# Tracing replacements in a minibinder against a bacterial PIN domain

The target was a bacterial PIN domain-containing protein.

Target sequence: MSGRYLLDTNAIINLLKDENASFKFKDKKGVYFVSIITEMELLSFKDITKQDKIKIKKFLPKSCIININKAIKDKTIELRKKKSIKLPDAVICATAMVKNLTLVSDDERLSKIKGLNIVALSDFVD

Starting minibinder: MSLFAGLSPEQQKIGEEVEREYQEALERSDGSEESEERVLMLRFKTFLVVLKAAIEARRRRRRR

Folding the sequences together gives this model.
């Protein structure tokens, strides 16, 4: 059964900084998603040109972007009450939990959240 | 190729291979869930390579 993954923004950035990145992932049939938060962060970089933004919108598939629905909102609020988690991180964790995705993140503070399936970037890439 | 021009030769080759696989998956897609999912995932990988090239070009401009 193929895994379903949510990549956080920092995991994407770190993947791309690797000069030897092969874009081969350990789960050969994996399905990948990003939160709407990640899309907003990528498109809001001040140094990215208008042409770069057009390319991002062209190639980032809309069906891979998960919006904040009521269930994700409610879970985000719940997480924020129980933990000292910044809002963007809480949304991403809530998204993974509500949608049953494995979060790809190197943030060790998030690995302690009960009910969150999380893997490090090194365990995601081949 | 101008799409990946900001990357090393090795990374450009990888990007061209991912893009080729994506185009082939588009041509072979028969509308099944499996074929549409493959197209989607290869497009996502193409997105990552395109983003890498944009980030590398941005980093060079910031160093000036």
């Amino acid at each position: 059964m193929s895994g379903r993954y949510l990549l956080d923004t920092n995991a994407i950035i770190n993947l791309l900084k690797d000069e030897n990145a092969s874009f081969k992932f350990k789960d050969k049939k994996g399905v990948y998603f990003v939160s709407i938060i990640t899309e907003m962060e990528l498109l809001s970089f001040k140094d990215i040109t208008k042409q770069d933004k057009i390319k991002i919108k062209k190639f980032l598939p809309k069906s891979c972007i998960i919006n904040i629905n009521k269930a994700i909102k409610d879970k985000t609020i719940e997480l924020r009450k129980k933990k000292s988690i910044k809002l963007p991180d809480a949304v991403i964790c809530a998204t993974a939990m509500v949608k049953n995705l494995t979060l790809v993140s190197d943030d060790e503070r998030l690995s302690k959240i009960k009910g969150l399936n999380i893997v490090a970037l090194s365990d995601f890439v081949d | 190729m101008s799409l990946f021009a900001g990357l090393s030769p090795e990374q450009q080759k990888i990007g061209e291979e991912v893009e080729r696989e994506y185009q082939e998956a588009l041509e072979r897609s028969d509308g099944s869930e499996e074929s549409e999912e493959r197209v989607l995932m290869l497009r996502f990988k193409t997105f990552l390579v395109v983003l890498k090239a944009a980030i590398e070009a941005r980093r060079r401009r910031r160093r000036r």

All structures and binding effects here were computed, and only experiments could confirm them.

## L51W and K52F

The first candidate combined L51W and K52F in the binder's second helix and was expected to be a weaker binder than its parent, the starting design. Leu51 had rested against target Leu16, Leu42 and Ile56. Tryptophan left Leu16, reached Ile12 and Ile13, and hydrogen-bonded to the Leu42 backbone. Meanwhile, Phe52 touched target Leu16 and Lys17 but could not reproduce the lysine's hydrogen bonds to the backbone of Leu16 and Asp18. Either replacement could have been responsible, and neither was kept.

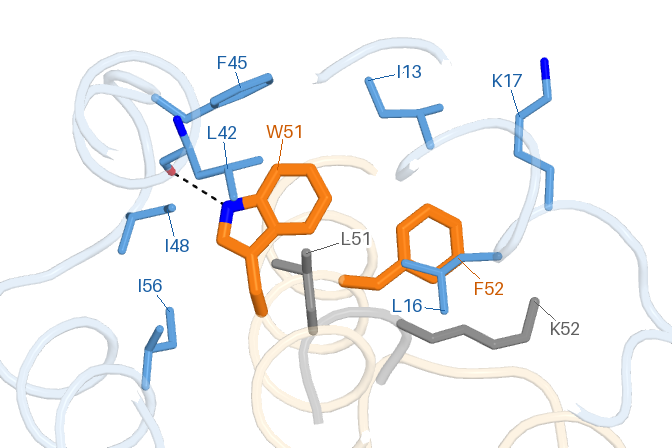
L51W and K52F near target Leu16, Lys17, Leu42 and Ile56, with old side chains in gray, new ones in orange and target residues in blue. In every panel, a dashed line is a polar contact in that particular model; the text follows the consensus of the predictions, so the two can differ.

## F44K

F44K, also in the second helix, was predicted to diminish binding sharply. The parent's Phe44 sat against target Tyr32, Val34, Leu60 and Cys64, whereas the lysine variant could not be placed reliably on the target. A flexible, charged side chain was probably a poor substitute for a ring in this largely nonpolar patch.

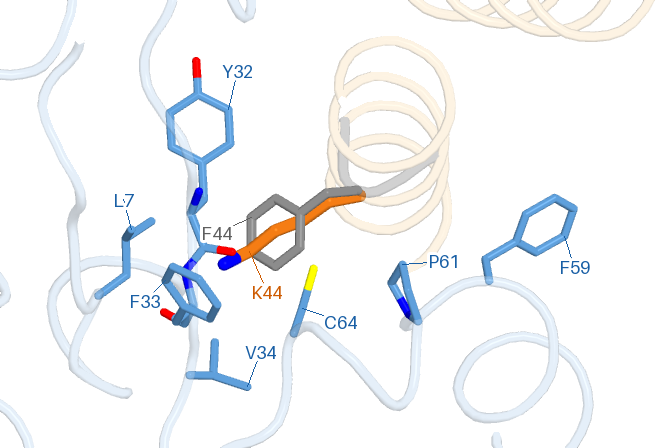
F44K, overlaid on the parent's pose, with target Tyr32, Val34 and Cys64.

## F44W

With F44W, predicted affinity decreased steeply. Tryptophan held on to target Tyr32 and Val34 but lost Leu60 and Cys64, and binder Ile14 slipped off target Phe23. Being aromatic was apparently not enough, perhaps because the double ring could not settle where phenylalanine had.

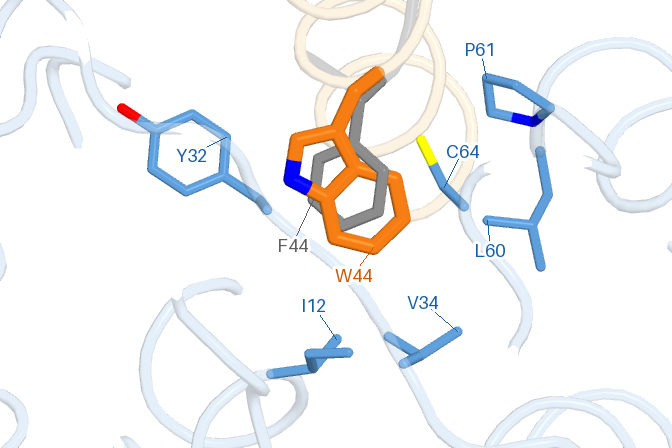
F44W beside target Tyr32, Val34, Leu60 and Cys64.

## F47W

One helical turn along, F47W left the modelled interaction about as strong as before. Tryptophan preserved the phenylalanine's contacts with target Leu42, Ile56, Phe59 and Leu60, adding Ile12 and a hydrogen bond to the Ile56 backbone. This hydrophobic site seemed to have room for a larger ring, but the additions brought no clear advantage, so Phe47 stayed.

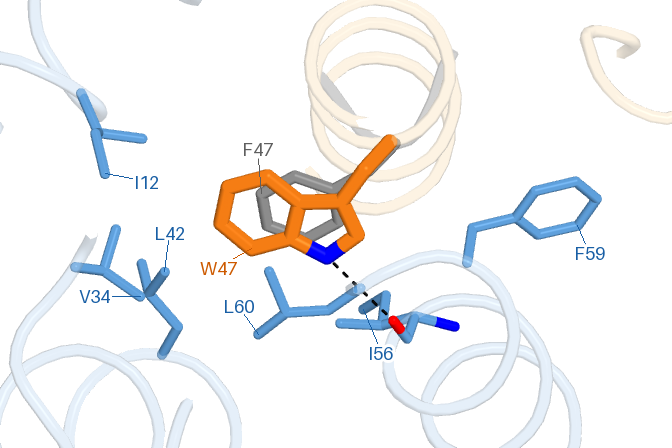
F47W among target Ile12, Leu42, Ile56, Phe59 and Leu60.

## F47Y and R58H

Pairing F47Y with R58H, farther down the same helix, made the modelled interaction weaker. Tyr47 retained target Ile56, Phe59 and Leu60 but lost Leu42. His58 stayed against target Asp47, as the arginine had, and gained a hydrogen bond to it. Placing tyrosine's hydroxyl in oily surroundings may have been costly, although the two effects could not be separated.

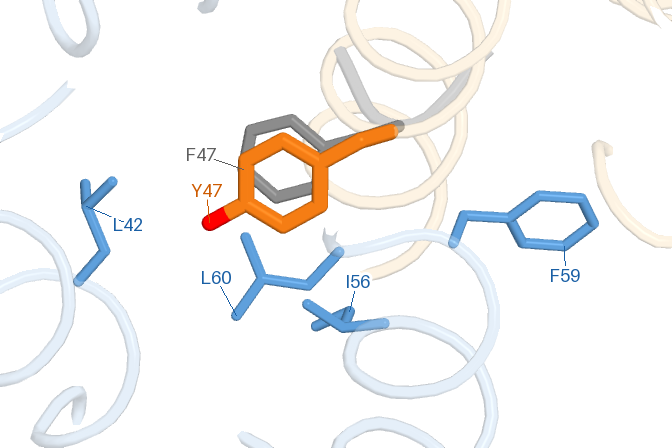
F47Y with target Leu42, Ile56, Phe59 and Leu60.

## K52V

The K52V candidate was expected to be a far weaker binder. Binder Lys52 had done two jobs, laying its hydrocarbon stem against target Leu16 and Phe23 while donating hydrogen bonds to the Leu16 and Asp18 backbone. No dependable bound structure emerged with valine. It lacks both the reach and the amino group, and its branching next to the backbone also makes it less comfortable in a helix.

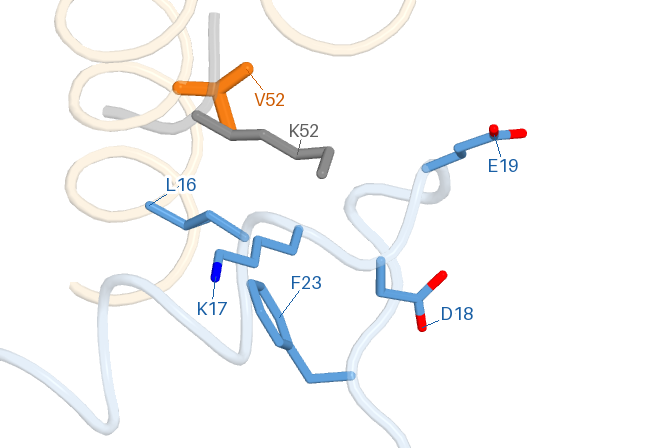
K52V near target Leu16, Asp18 and Phe23.

## L48E and R59Y

Predicted affinity decreased greatly when L48E and R59Y were made together in the second helix. Leu48 had leaned on target Phe23 and Phe25, while Arg59 only grazed target Lys17. The candidate's position on the target was too uncertain to read new contacts. Setting a negative charge against two nonpolar rings seemed the likelier problem, but that was an inference from a paired change.

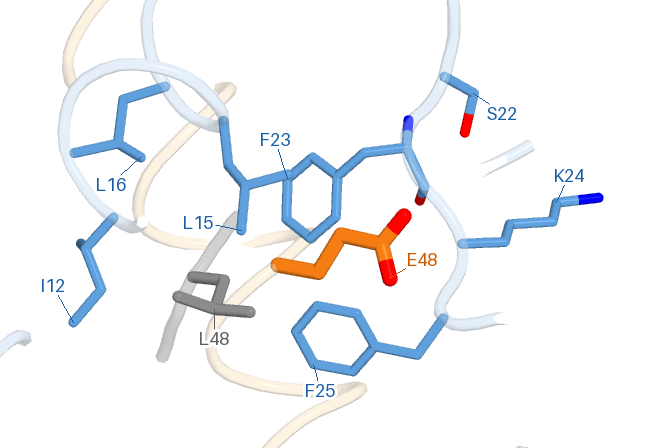
L48E near target Leu16, Phe23 and Phe25.

## F47A and R62Y

F47A, together with R62Y near the binder's C terminus, was predicted to diminish binding severely. Alanine removed the ring that had lain among target Leu42, Ile56, Phe59 and Leu60, and tyrosine removed the charge behind a salt bridge to target Asp47. With no trustworthy complex to inspect, either loss, or both, could have explained the result.

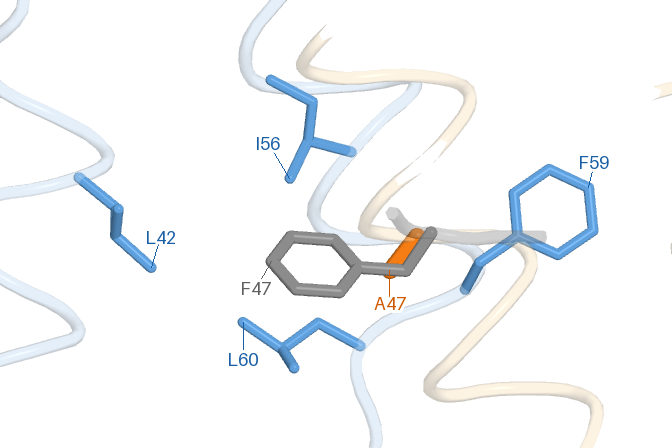
F47A alongside target Leu42, Ile56, Phe59 and Leu60.

## K52A

The modelled interaction got weaker with K52A. Alanine still touched target Leu16, but the lysine's backbone hydrogen bonds and its contact with Phe23 disappeared. Binder Gln11 also lost its bond to the target's Ala21 backbone. The decline was milder than with valine, possibly because alanine suits a helix better, yet both results suggested that lysine's length and polar tip mattered.

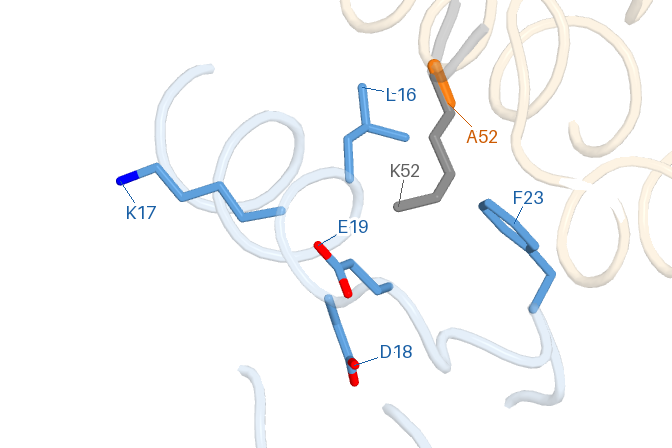
K52A with target Leu16, Asp18 and Phe23.

## F44Y

Adding a hydroxyl to the binder's Phe44 ring through F44Y decreased predicted affinity. Tyrosine kept target Tyr32, Val34 and Cys64 and formed a hydrogen bond to the Phe33 backbone, but no longer touched Leu60. The new bond apparently did not repay the altered packing. A polar group must give up water to enter an interface, so a hydrogen bond is not automatically a gain.

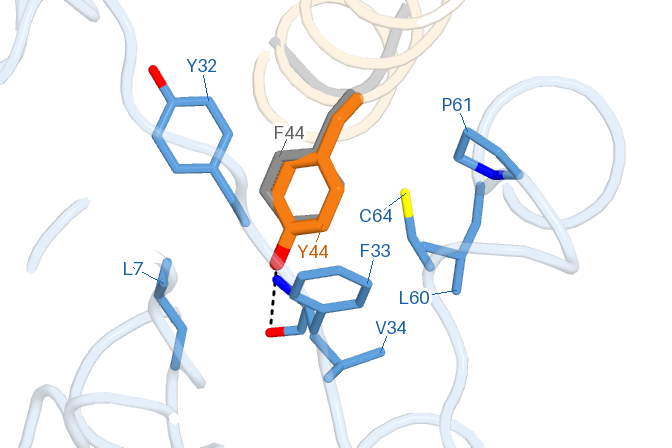
F44Y among target Tyr32, Phe33, Val34, Leu60 and Cys64.

## I14F and L51A

A candidate carrying I14F in the first helix and L51A in the second was expected to be a much weaker binder. Phe14 kept the isoleucine's contact with target Phe23 but lost Ser22. Ala51 reached only target Leu16, leaving Leu42 and Ile56, and binder Lys45 lost its hydrogen bond to the target's Phe23 backbone. A gap left by the leucine was a plausible cause, though I14F may have contributed.

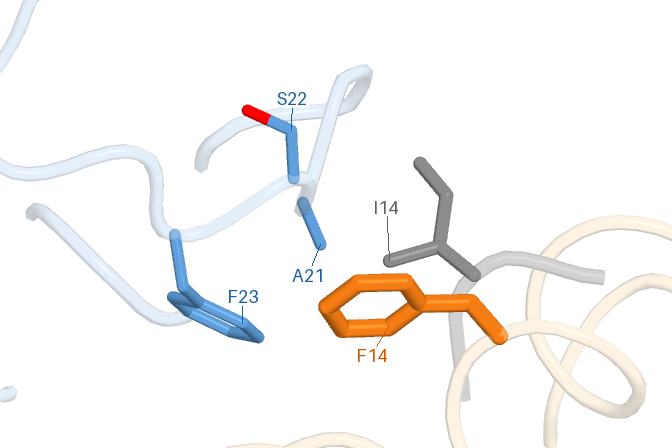
I14F next to target Ala21, Ser22 and Phe23.

## R43Q and R58A

R43Q and R58A, both in the second helix, were together predicted to boost binding. Gln43 gave up the arginine's hydrogen bond to the target's Lys58 backbone, kept Pro61 and gained Phe59. Ala58 still touched target Asp47. Elsewhere, binder Tyr22, Val50 and Lys52 picked up target Phe59, Ile56 and Ala21, respectively, while binder Gln11 lost its bond to Ala21 and binder Ile14 left Phe23.

Trimming two long, charged side chains may have let the helices settle better against a lysine-rich target. Neither replacement could be credited alone, and both were carried forward in the new parent.

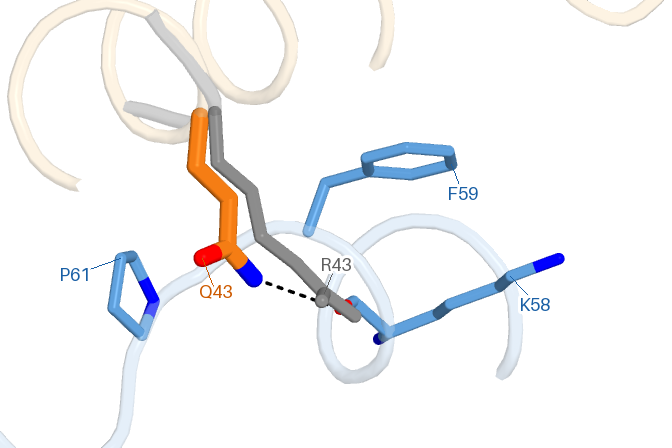
R43Q near target Lys58, Phe59 and Pro61.

## F44H

On this new parent, F44H made the modelled interaction far weaker. Phe44 had contacted target Tyr32, Val34 and Leu60, but the smaller, more polar histidine kept only Tyr32. Like tryptophan and tyrosine, it missed Leu60, suggesting that the site favored both the shape and the nonpolar character of phenylalanine.

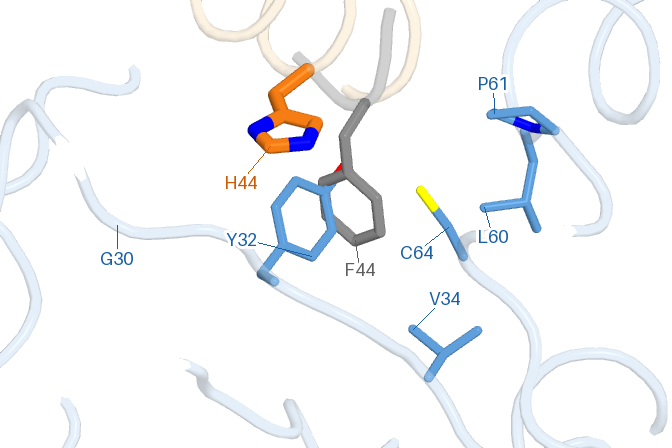
F44H beside target Tyr32, Val34 and Leu60.

## Q11D

Predicted affinity was essentially unchanged by Q11D in the first helix. Glutamine had hydrogen-bonded to the target's Glu19 backbone, whereas aspartate bonded to the Ala21 backbone and touched Asn20. Binder Ile14 and Val49 gained contact with target Ala21, but binder Lys52 lost that contact and its bond to target Leu16. These exchanges along the target loop seemed to balance, and Gln11 remained.

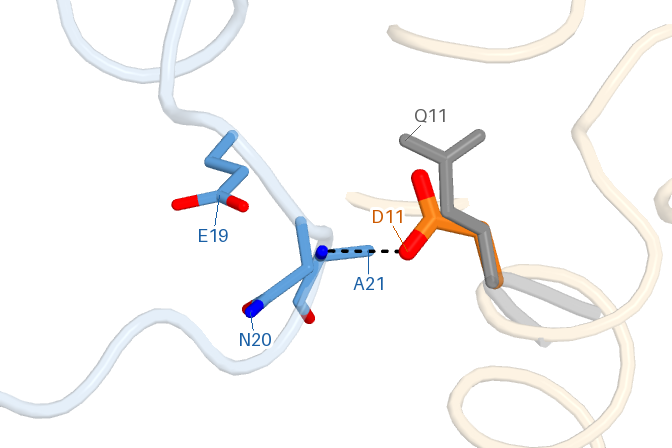
Q11D by target Glu19, Asn20 and Ala21.

## V50I and A54E

V50I and A54E, a turn apart on the second helix, were predicted to diminish binding. Despite its extra carbon, Ile50 lost the valine's contact with target Ile56, retaining Lys55 and Phe59. Glu54 formed a salt bridge with target Lys55 but brought a negative charge close to Asp52, which the alanine had simply touched. Binder Tyr22 and Gln43 also came away from target Phe59. Repulsion, poorer packing or both may have outweighed the salt bridge.

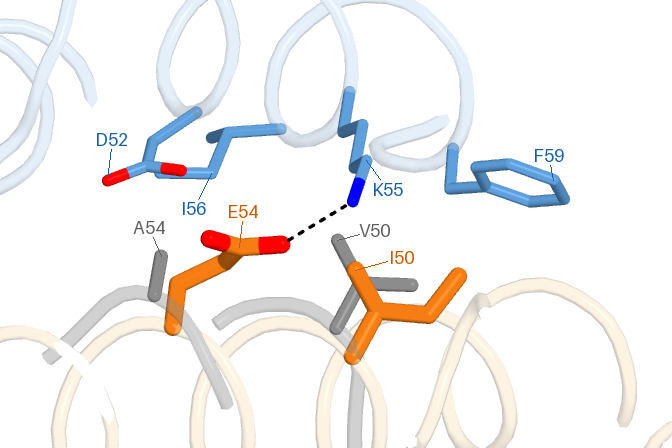
V50I and A54E with target Asp52, Lys55, Ile56 and Phe59.

## L48F and R62V

Combining L48F with R62V gave a candidate expected to be a weaker binder. In this parent Leu48 touched only target Phe23, while phenylalanine also reached Leu7, Ile12, Leu15, Leu16 and Phe25. Val62 stayed against target Asp47 but could not form the arginine's salt bridge. That loss may have outweighed the broader packing, or the ring may have crowded its site; the pair left this unresolved.

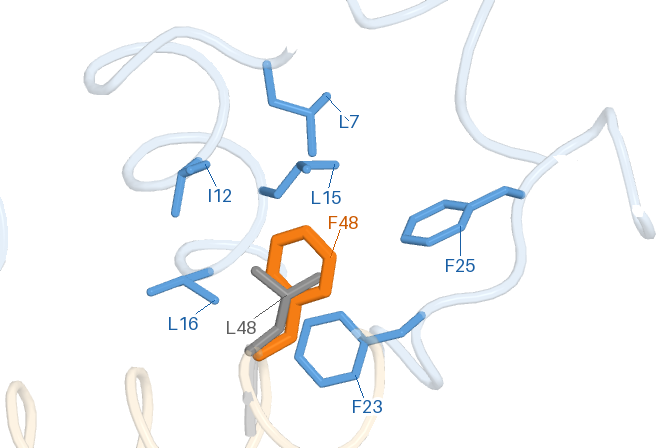
L48F among target Leu7, Ile12, Leu15, Leu16, Phe23 and Phe25.

## E37Q and R59K

With E37Q and R59K, toward opposite ends of the second helix, the modelled interaction hardly changed. Gln37 kept the glutamate's contact with target Val31 but lost its salt bridge to Arg4. Arg59 had merely brushed target Phe45, and Lys59 found no consistent partner. The salt bridge appeared dispensable, as those exposed to water often are. The parent was retained.

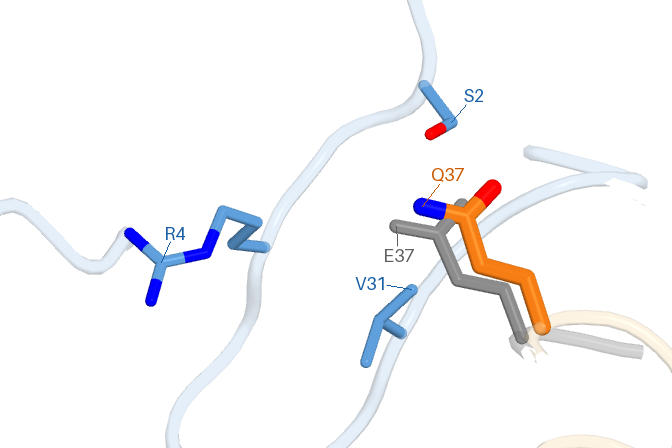
E37Q near target Arg4 and Val31.

## F47I and R59K

When F47I accompanied R59K, predicted affinity decreased dramatically. Phe47 had lain against target Ile56, Phe59 and Leu60, and the candidate yielded no reliable bound arrangement. Because R59K had been tolerated alongside E37Q, suspicion fell mainly on the isoleucine. Although hydrophobic, its shorter, branched side chain probably could not fill the space of a flat ring.

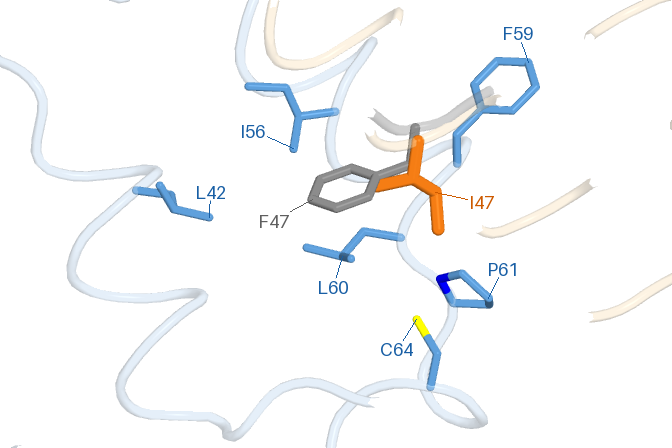
F47I with target Leu42, Ile56, Phe59 and Leu60.

## V18L

V18L, in the first helix, was predicted to boost binding. Valine had made no lasting contact with the target, but the longer leucine reached target Phe23. Binder Gln11 regained its hydrogen bond to the target's Ala21 backbone. On the other hand, binder Lys52 lost its bond to target Asp18 and its contact with Ala21, and binder Glu56 came close to the like-charged target Glu19. Better coverage of Phe23, perhaps helped by leucine's preference for helices, apparently outweighed these costs. The replacement was kept.

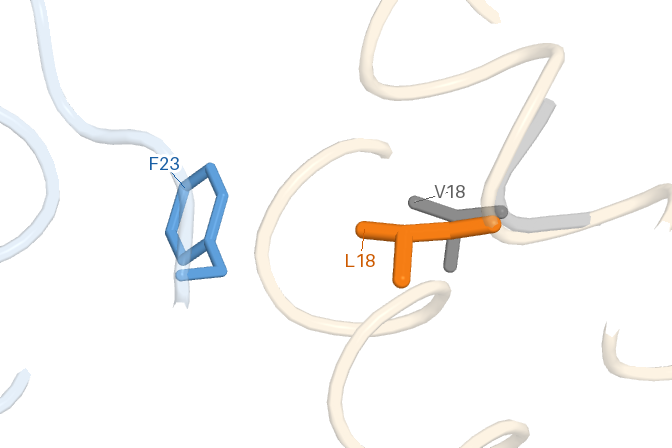
V18L beside target Phe23.

## The resulting design

The best design overall carried V18L, R43Q and R58A. It was expected to be a far stronger binder than the starting design, and its interface was predicted with confidence.

Final minibinder: MSLFAGLSPEQQKIGEELEREYQEALERSDGSEESEERVLMLQFKTFLVVLKAAIEAARRRRRR

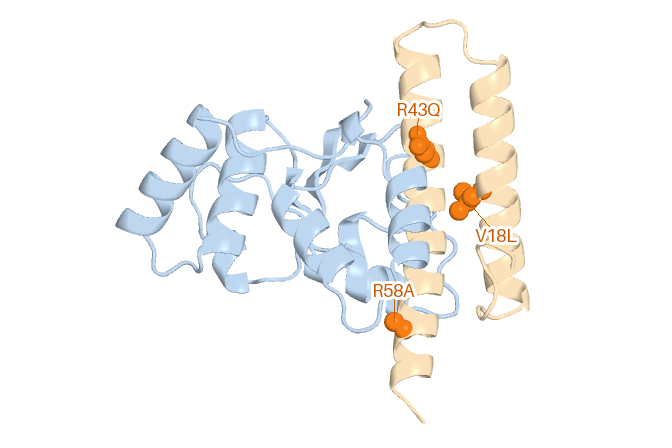
The whole final complex, with the target in pale blue, the binder in pale orange and the side chains that differ from the start as orange spheres.

## What the predictions favored against this target

The predictions favored a hydrophobic face on the binder's second helix. Position 44, against target Tyr32, Val34, Leu60 and Cys64, preferred phenylalanine to every alternative tried. Position 47, against target Ile56, Phe59 and Leu60, suited a large aromatic ring, either phenylalanine or tryptophan. Leucines at 48 and 51 covered the neighboring nonpolar surface, including target Phe23, Leu16 and Leu42, although their support came only from paired replacements.

Around that core, the models favored lysine at binder position 52 to reach the target's Leu16 backbone, and leucine at 18 to cover target Phe23. Glutamine at 43 and alanine at 58 were preferred, as a pair, to arginines. Binder Val50, Ala54 and Arg62 were worth retaining on the evidence of paired changes, the arginine forming a salt bridge with target Asp47. Positions 11, 37 and 59 appeared more forgiving.

The predictions argued against putting charges in the hydrophobic face, shrinking its large side chains or shortening Lys52, and they suggested caution with an acid beside target Asp52. Extra contacts and hydrogen bonds did not by themselves raise predicted affinity. The favored replacements left the central anchors in place and adjusted the fit around them.